The starting design is an antibody Fv set against a CsbD-like domain-containing protein from Chloroflexota.

Target sequence: MNKDIFEGKWKQMRGEAKSWWGKLTDDDLDRAAGKFDVLAGLLQEKYGYTRERAADEIDKHVTEYETKLKT

Starting design: VH: EVQLQQSGAELVRAGSSVKMSCKASGYTITEYTMNWVKQRPGQGLEWIGYIWAGYGIIKYNEKFKGKTTLTVDKSSSTAYMQLRSLTSEDSAVYFCARDEDPYYPRGMGYWGQGTTLTVSS VL: DISMTQGTSSLSARLGDRVTISCRASQDINDNLNWYQQKPDGTVSLLIYYTNKLGSGVPSRFSGSGSGTDYSLTISTLEQEDIATYFCQQRKSYPWTFGGGTKLEIK

Here is the predicted structure of the unmutated complex.
């Protein structure tokens, strides 16, 4: 995942991220502030993911979101 | 070594405004969220809101959104809370409290000593 | 708003007792529950975050548990310095709300 591209699209994706990860709070998403590394860390803390899995989950959802926008 | 030093007790008239301060030392004030909390005598705590000056983010409890203004002066390392249109319901102790971590949910790890506000009619 | 209820407002126990303080949320808060201690002189400190994680420098005699709507703070062996009022706080949804507090006294 390109971290600059992720940060640039965060405002669009933030609302969807709340539905993707129900354990994350509004405050969690506000504090992530489009930072991929922070979001991955939050997923590790609240879902018990490894860092690698947290990154994969973010990449998966972002890819699916972007694909949905094109259809 | 993180310390939050709050301004002294205030006695003010109903209908006026007050601005109280919270001077931060031992860290860079803009890097962490600063919360404000209200405690009325013999009652529980109420979260007023927080300011994250480094990102320009301010969150208010809706109950306090017309009542309060939160600011930070980076040069003096001081957070401020202004309360307007004071009534007797605003008489309370007010705390500033820094979150333990700027990104991860660790709670409010560092608290000021509190500022007592008394509103007279 | 999520309301937080601490069913016991005042509690007396003896030194060395195991003490449990309860906190209930009006809806599921998904473990987003913190505990704070306020000493008689008014000073406030963080004890527990995210249900069961100890704050920095907090003695291991403090522990937290719970899930969903029901949460507890336990002091395994009550000490003199534990005279205080204990508040739970939810951070699931804005506004973050506190319980009414439980004042702990030692006989």
């Amino acid at each position: 995942m390109n971290k600059d591209i992720f940060e640039g699209k965060w405002k669009q994706m933030r609302g969807e991220a709340k539905s993707w990860w129900g354990k994350l709070t509004d405050d969690d998403l506000d504090r992530a502030a489009g930072k991929f590394d922070v979001l991955a860390g939050l997923l590790q803390e609240k879902y018990g993911y490894t860092r690698e899995r947290a990154a994969d989950e973010i990449d998966k959802h972002v890819t699916e979101y972007e694909t949905k926008l094109k259809t | 070594e993180v310390q939050l030093q709050q301004s002294g007790a205030e006695l003010v008239r109903a209908g006026s405004s007050v601005k109280m301060s919270c001077k931060a030392s031992g860290y860079t004030i803009t890097e962490y969220t600063m919360n404000w909390v209200k405690q009325r005598p013999g009652q529980g705590l109420e979260w007023i809101g927080y300011i994250w000056a480094g990102y320009g983010i301010i969150k208010y409890n809706e109950k306090f959104k017309g009542k309060t203004t939160l600011t930070v002066d980076k040069s003096s390392s001081t957070a401020y809370m202004q309360l307007r249109s004071l009534t007797s319901e605003d008489s309370a102790v007010y705390f500033c409290a820094r979150d333990e971590d700027p990104y991860y949910p660790r709670g409010m790890g560092y608290w000021g000593q509190g500022t007592t506000l008394t509103v007279s009619s | 708003d999520i309301s937080m209820t601490q069913g016991t407002s005042s509690l007396s126990a003896r030194l060395g007792d195991r003490v449990t303080i309860s906190c209930r949320a009006s809806q599921d808060i998904n473990d987003n529950l913190n505990w704070y201690q306020q000493k008689p002189d008014g000073t406030v400190s963080l004890l527990i975050y995210y249900t069961n994680k100890l704050g920095s420098g907090v003695p291991s005699r403090f522990s937290g548990s719970g899930s969903g709507t029901d949460y507890s703070l336990t002091i395994s062996t009550l000490e003199q310095e534990d005279i205080a009022t204990y508040f739970c706080q939810q951070r699931k949804s804005y506004p973050w709300t506190f319980g009414g507090g439980t004042k702990l006294e030692i006989k």

Each chain is numbered sequentially rather than by an antibody scheme, and any residue without a heavy-chain or light-chain label belongs to the target. All structures and binding effects here come from computer prediction, not measurement.

The Fv sits across a highly charged, mostly helical surface. Heavy-chain Y50 and K59 and light-chain Y94 and W96 gather around the target's D27 and D30. Heavy-chain T33, W52, D99 and P102 meet R31, while the heavy-chain CDR3 and the light chain reach E45 and K46. This design is the current lead until a mutant beats it.

The first mutant combines heavy-chain Y103E and Y104V, replacing rings that lie against K35 and V38, and against G41, L42 and E45, respectively. With these substitutions, binding is predicted to be poorer. The complex cannot be placed reliably, perhaps because too much aromatic surface goes at once.

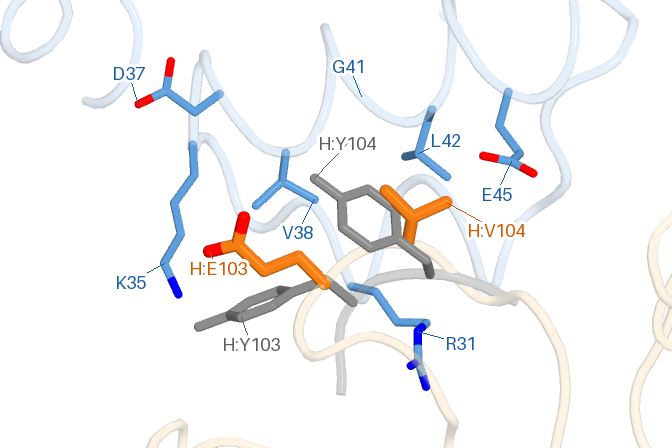
Heavy-chain Y103E and Y104V near target V38, L42 and E45, with old side chains in gray, new ones in orange and target residues in blue. Only one of the repeated predictions is pictured each time, with dashes for its possible hydrogen bonds; the text follows the consensus of the predictions, so the two can differ.

Next come heavy-chain Y55W, D99G and R106F with light-chain Y94V. The old residues touch A33, form salt bridges with R31 and E45, and hydrogen-bond to D27 and D30, in that order. Predicted affinity worsens. No dependable pose emerges, plausibly because so many polar partners are removed.

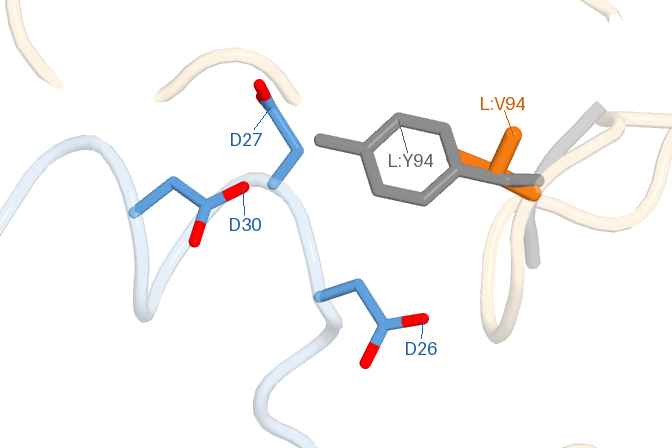
Light-chain Y94V beside target D26, D27 and D30.

Heavy-chain Y50S, Y55F, P102Q and R106H alter residues that contact D27, A33, R31 and E45, respectively. The modelled grip stays about the same. Heavy-chain H106 rests on K46 and heavy-chain P105 meets R31, which may offset the lost bonds.

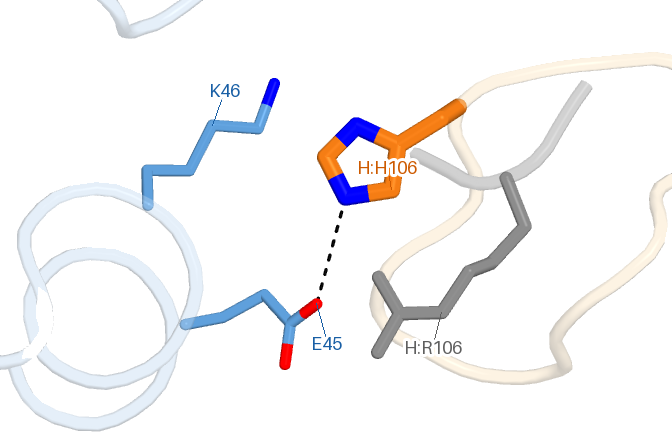
Heavy-chain R106H near target E45 and K46, with the old binder laid onto the new pose.

Light-chain Y50R replaces a ring resting on K46, and light-chain Y94F removes the hydroxyl that bonds to D27 and D30. Against the current lead, the prediction is a tie. The arginine forms a salt bridge with E45 and the phenylalanine still covers D27, so gain and loss may cancel.

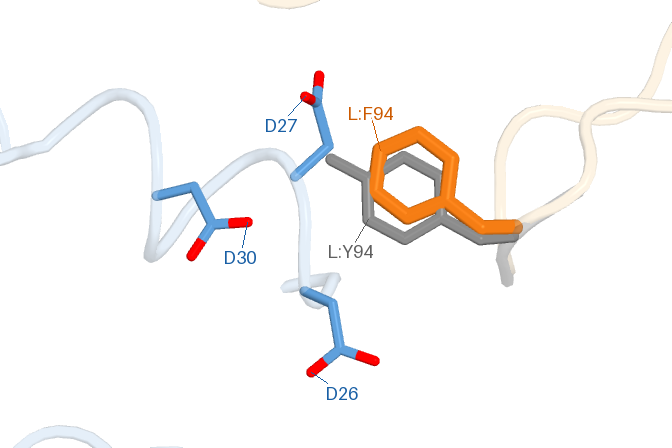
Light-chain Y94F with target D26, D27 and D30.

Heavy-chain I57 only grazes D30, and heavy-chain P105 grazes D28, L42, E45 and K46. If they become I57V and P105E, binding is expected to be comparable. The valine makes no lasting contact, and the glutamate sits near the like-charged D27 at little apparent cost.

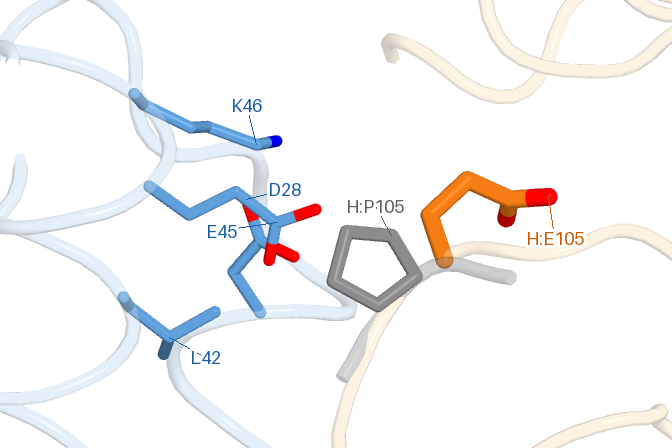
Heavy-chain P105E among target D28, L42, E45 and K46.

Another mutant joins heavy-chain W52Y and Y103E to light-chain N30H and Y50D. The old heavy-chain rings contact R31 and the K35/V38 patch, while the light-chain residues brush G22 and lean on K46. Predicted affinity improves, and all four substitutions enter the current lead.

Light-chain D50 forms a salt bridge with K46, light-chain H30 settles against G22, and heavy-chain R106 adds a bridge to D28. Heavy-chain Y52 stays on R31, although heavy-chain D99 loses its bridge there and heavy-chain E103 has no steady partner. Giving K46 an opposite charge is a plausible benefit, but no substitution is tested alone.

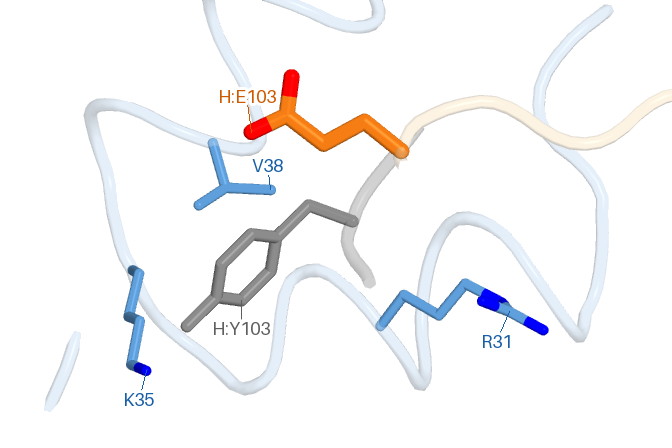
Heavy-chain Y103E with target R31, K35 and V38.

Heavy-chain D99G and light-chain R91N change residues that now merely skim R31 and the T25/D27 pair, respectively. The computed hold on the target is maintained. The glycine has no steady contact and the asparagine remains marginal, suggesting that neither position carries much in this pose.

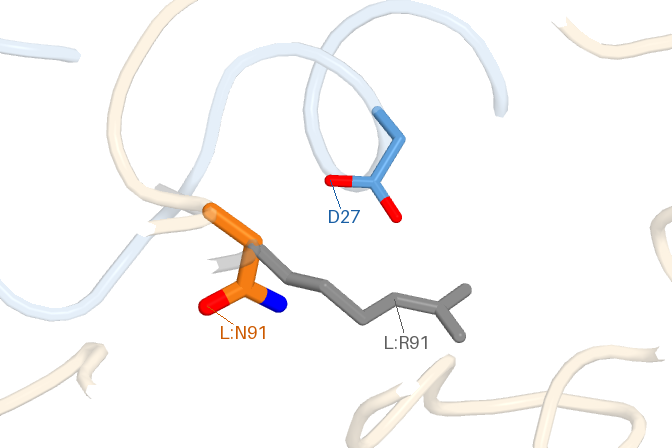
Light-chain R91N near target D27.

Light-chain H30G removes the ring on G22, while light-chain K92Y replaces a lysine bonded to the backbone of G22 and L24. The mutant and the current lead are predicted to be equivalent. The tyrosine lies along K18, L24 and T25 and keeps a backbone bond to D26, while light-chain D31 pairs with K23. These contacts may make up for the lysine's.

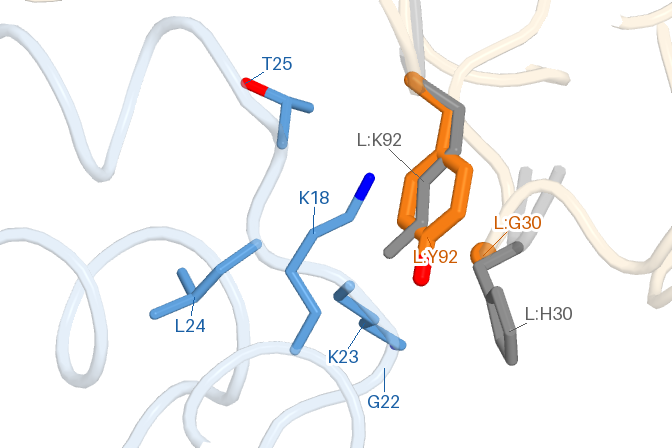
Light-chain K92Y and H30G with target K18 and the G22–T25 loop.

Light-chain N32 touches T25 and bonds to K46, and light-chain Y94 covers D26 and D27. With N32S and Y94T in their place, binding is expected to be far poorer. The pose becomes uncertain, perhaps because the shorter side chains cannot fill these sites.

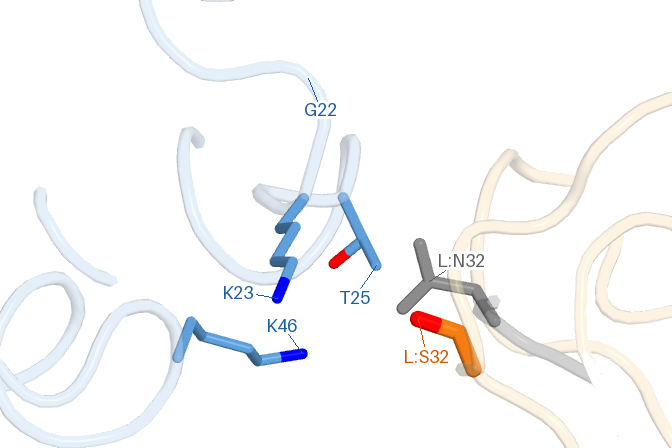
Light-chain N32S near target G22, K23, T25 and K46.

Heavy-chain Y52S removes a ring from R31. It comes with heavy-chain R106S, replacing an arginine that bridges D28 and E45 but also crowds the positive K46. Modelled affinity rises, and this mutant becomes the current lead.

Neither serine touches much, but heavy-chain Y55 and I57 now close on R31, with the isoleucine also meeting D30. Smaller side chains may allow this repacking and ease repulsion with K46, even though several hydrogen bonds are lost.

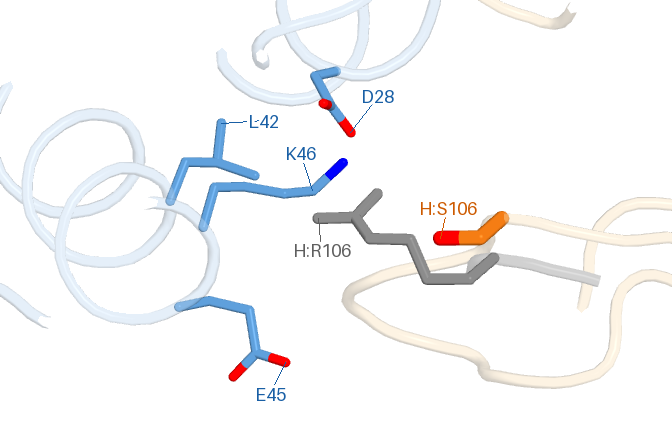
Heavy-chain R106S with target D28, L42, E45 and K46.

Heavy-chain P105V changes the proline against R31, and light-chain Y94S removes the ring spanning D26, D27 and D30. The predicted grip loosens greatly. No reliable arrangement is found, and losing that broad aromatic contact is one likely cause.

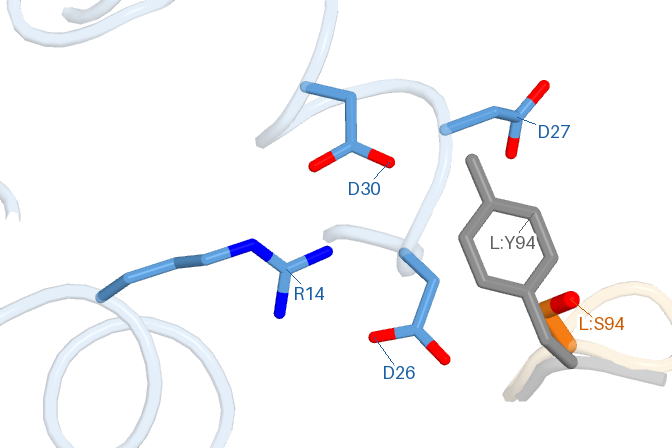
Light-chain Y94S near target D26, D27 and D30, with the mutant laid onto the earlier design's pose.

Heavy-chain P105Q is paired with light-chain H30Y, R91L and S93R. In order, the old residues touch R31, rest on G22, form a salt bridge with D27 and hydrogen-bond to K18. The prediction falls far below the current lead. The glutamine reaches D27 and the tyrosine covers G22 and K23, but the leucine loses the bridge. Light-chain R93 also puts positive charge beside K18, a plausible penalty.

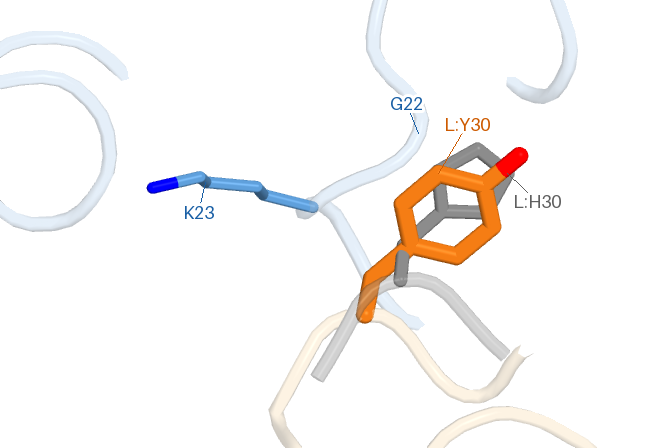
Light-chain H30Y beside target G22 and K23.

Light-chain N32D puts an acid where the amide meets T25, and light-chain Y94F removes the hydroxyl bonded to D30. With both, binding is predicted to be far poorer. There is no trustworthy pose to inspect. Phenylalanine was tolerated earlier, so suspicion falls on the added charge, though the surroundings have changed too.

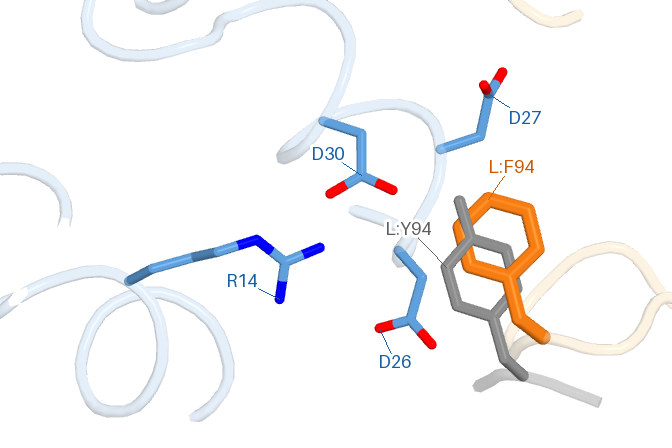
Light-chain Y94F with target R14, D26, D27 and D30.

Heavy-chain S106R, at a position just brushing K46, accompanies light-chain H30E, N32R and K92N, whose original residues line K18 and the G22–D26 stretch. Expected affinity drops sharply. The complex has no convincing placement. Disturbed loop contacts or extra positive charge near K46 could be responsible.

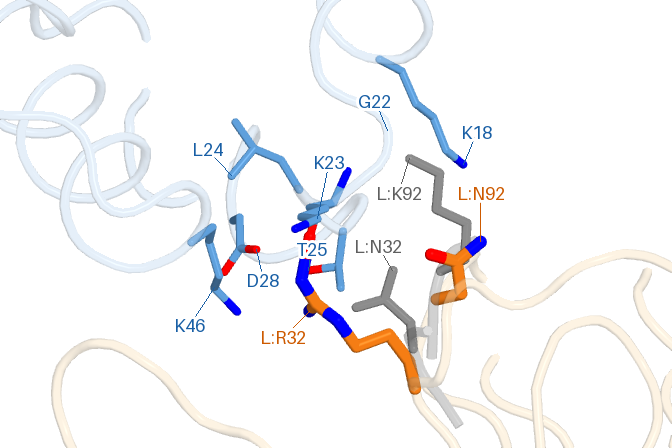
Light-chain N32R and K92N with target K18, the G22–T25 loop and K46.

Heavy-chain Y55M, E103D and Y104S are combined with light-chain W96L. The first two positions meet R31, the second only faintly, while the other rings cover L42 and E45, and D27. The modelled hold weakens greatly. The methionine stays on R31, but the aspartate and serine only skim the target and the leucine loses contact. Neighboring packing goes too, suggesting that the rings support the wider interface.

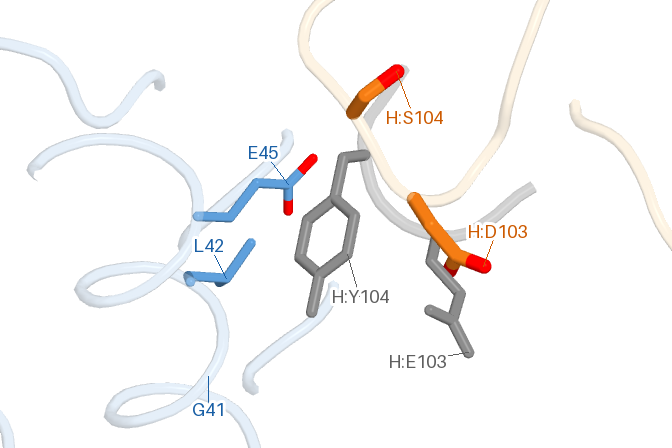
Heavy-chain Y104S and E103D near target G41, L42 and E45.

Heavy-chain Y104H changes the ring on L42 and E45, and light-chain K92M removes the amine bonded to the G22 and L24 backbone. Compared with the current lead, predicted binding is worse. The histidine bonds to E45 but leaves L42, while the methionine touches T25 and keeps only the backbone bond to D26. The new contacts apparently fall short of the old.

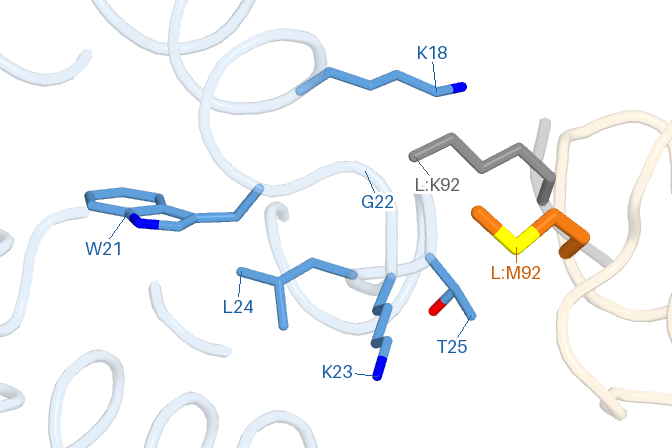
Light-chain K92M with target K18 and the W21–T25 loop.

Heavy-chain P105S replaces the proline on R31, and light-chain R91N replaces the arginine now paired with D27. With these substitutions, binding is expected to be better, and the mutant becomes the current lead.

Heavy-chain S105 hydrogen-bonds to T25, and its backbone bonds to D28 and K46. The backbone of heavy-chain E103 engages R31, and light-chain D50 pairs with K46 again. Since the asparagine makes little contact and was part of an earlier tie, the serine is the likelier contributor, though this remains an inference.

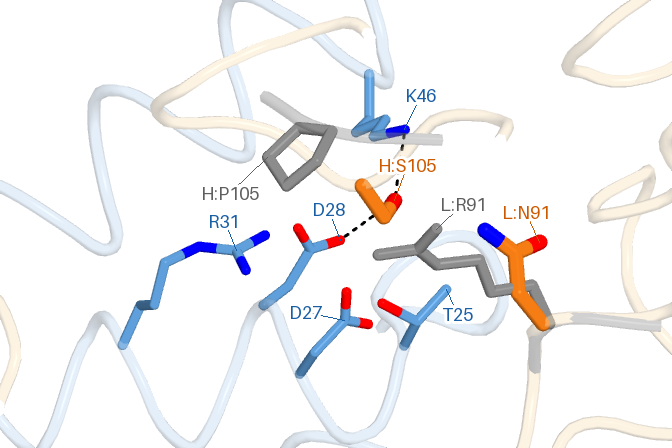
Heavy-chain P105S and light-chain R91N with target T25, D27, D28, R31 and K46.

That mutant is the best overall, carrying heavy-chain W52S, Y103E, P105S and R106S and light-chain N30H, Y50D and R91N. It is predicted to bind far better than the start, with moderate confidence in its interface.

Final design: VH: EVQLQQSGAELVRAGSSVKMSCKASGYTITEYTMNWVKQRPGQGLEWIGYISAGYGIIKYNEKFKGKTTLTVDKSSSTAYMQLRSLTSEDSAVYFCARDEDPEYSSGMGYWGQGTTLTVSS VL: DISMTQGTSSLSARLGDRVTISCRASQDIHDNLNWYQQKPDGTVSLLIYDTNKLGSGVPSRFSGSGSGTDYSLTISTLEQEDIATYFCQQNKSYPWTFGGGTKLEIK

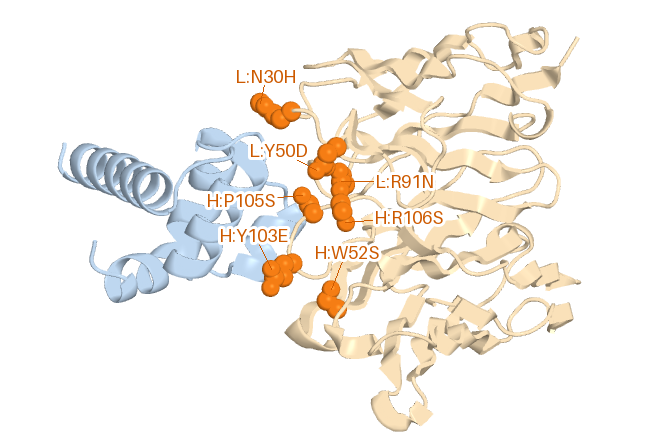
The final complex, with the target in pale blue, the binder in pale orange and side chains that differ from the start as orange spheres.

For this target, the predictions favor aromatic cover over D26, D27 and D30 from light-chain Y94 and W96 and heavy-chain Y50, with heavy-chain K59 balancing D30. Heavy-chain Y55 and I57 pack against R31, and heavy-chain Y104 spans L42 and E45. Along K18 and the neighboring loop, they favor light-chain N32, K92 and S93, although tyrosine is tolerated at light-chain 92. Near K46, they favor an acid at light-chain 50 and small polar residues at heavy-chain 105 and 106.

The predictions argue against losing the rings at light-chain 94 and 96 or heavy-chain 104, replacing light-chain N32, or putting an arginine beside K18. Because every mutant combines substitutions, these are patterns across designs rather than isolated effects.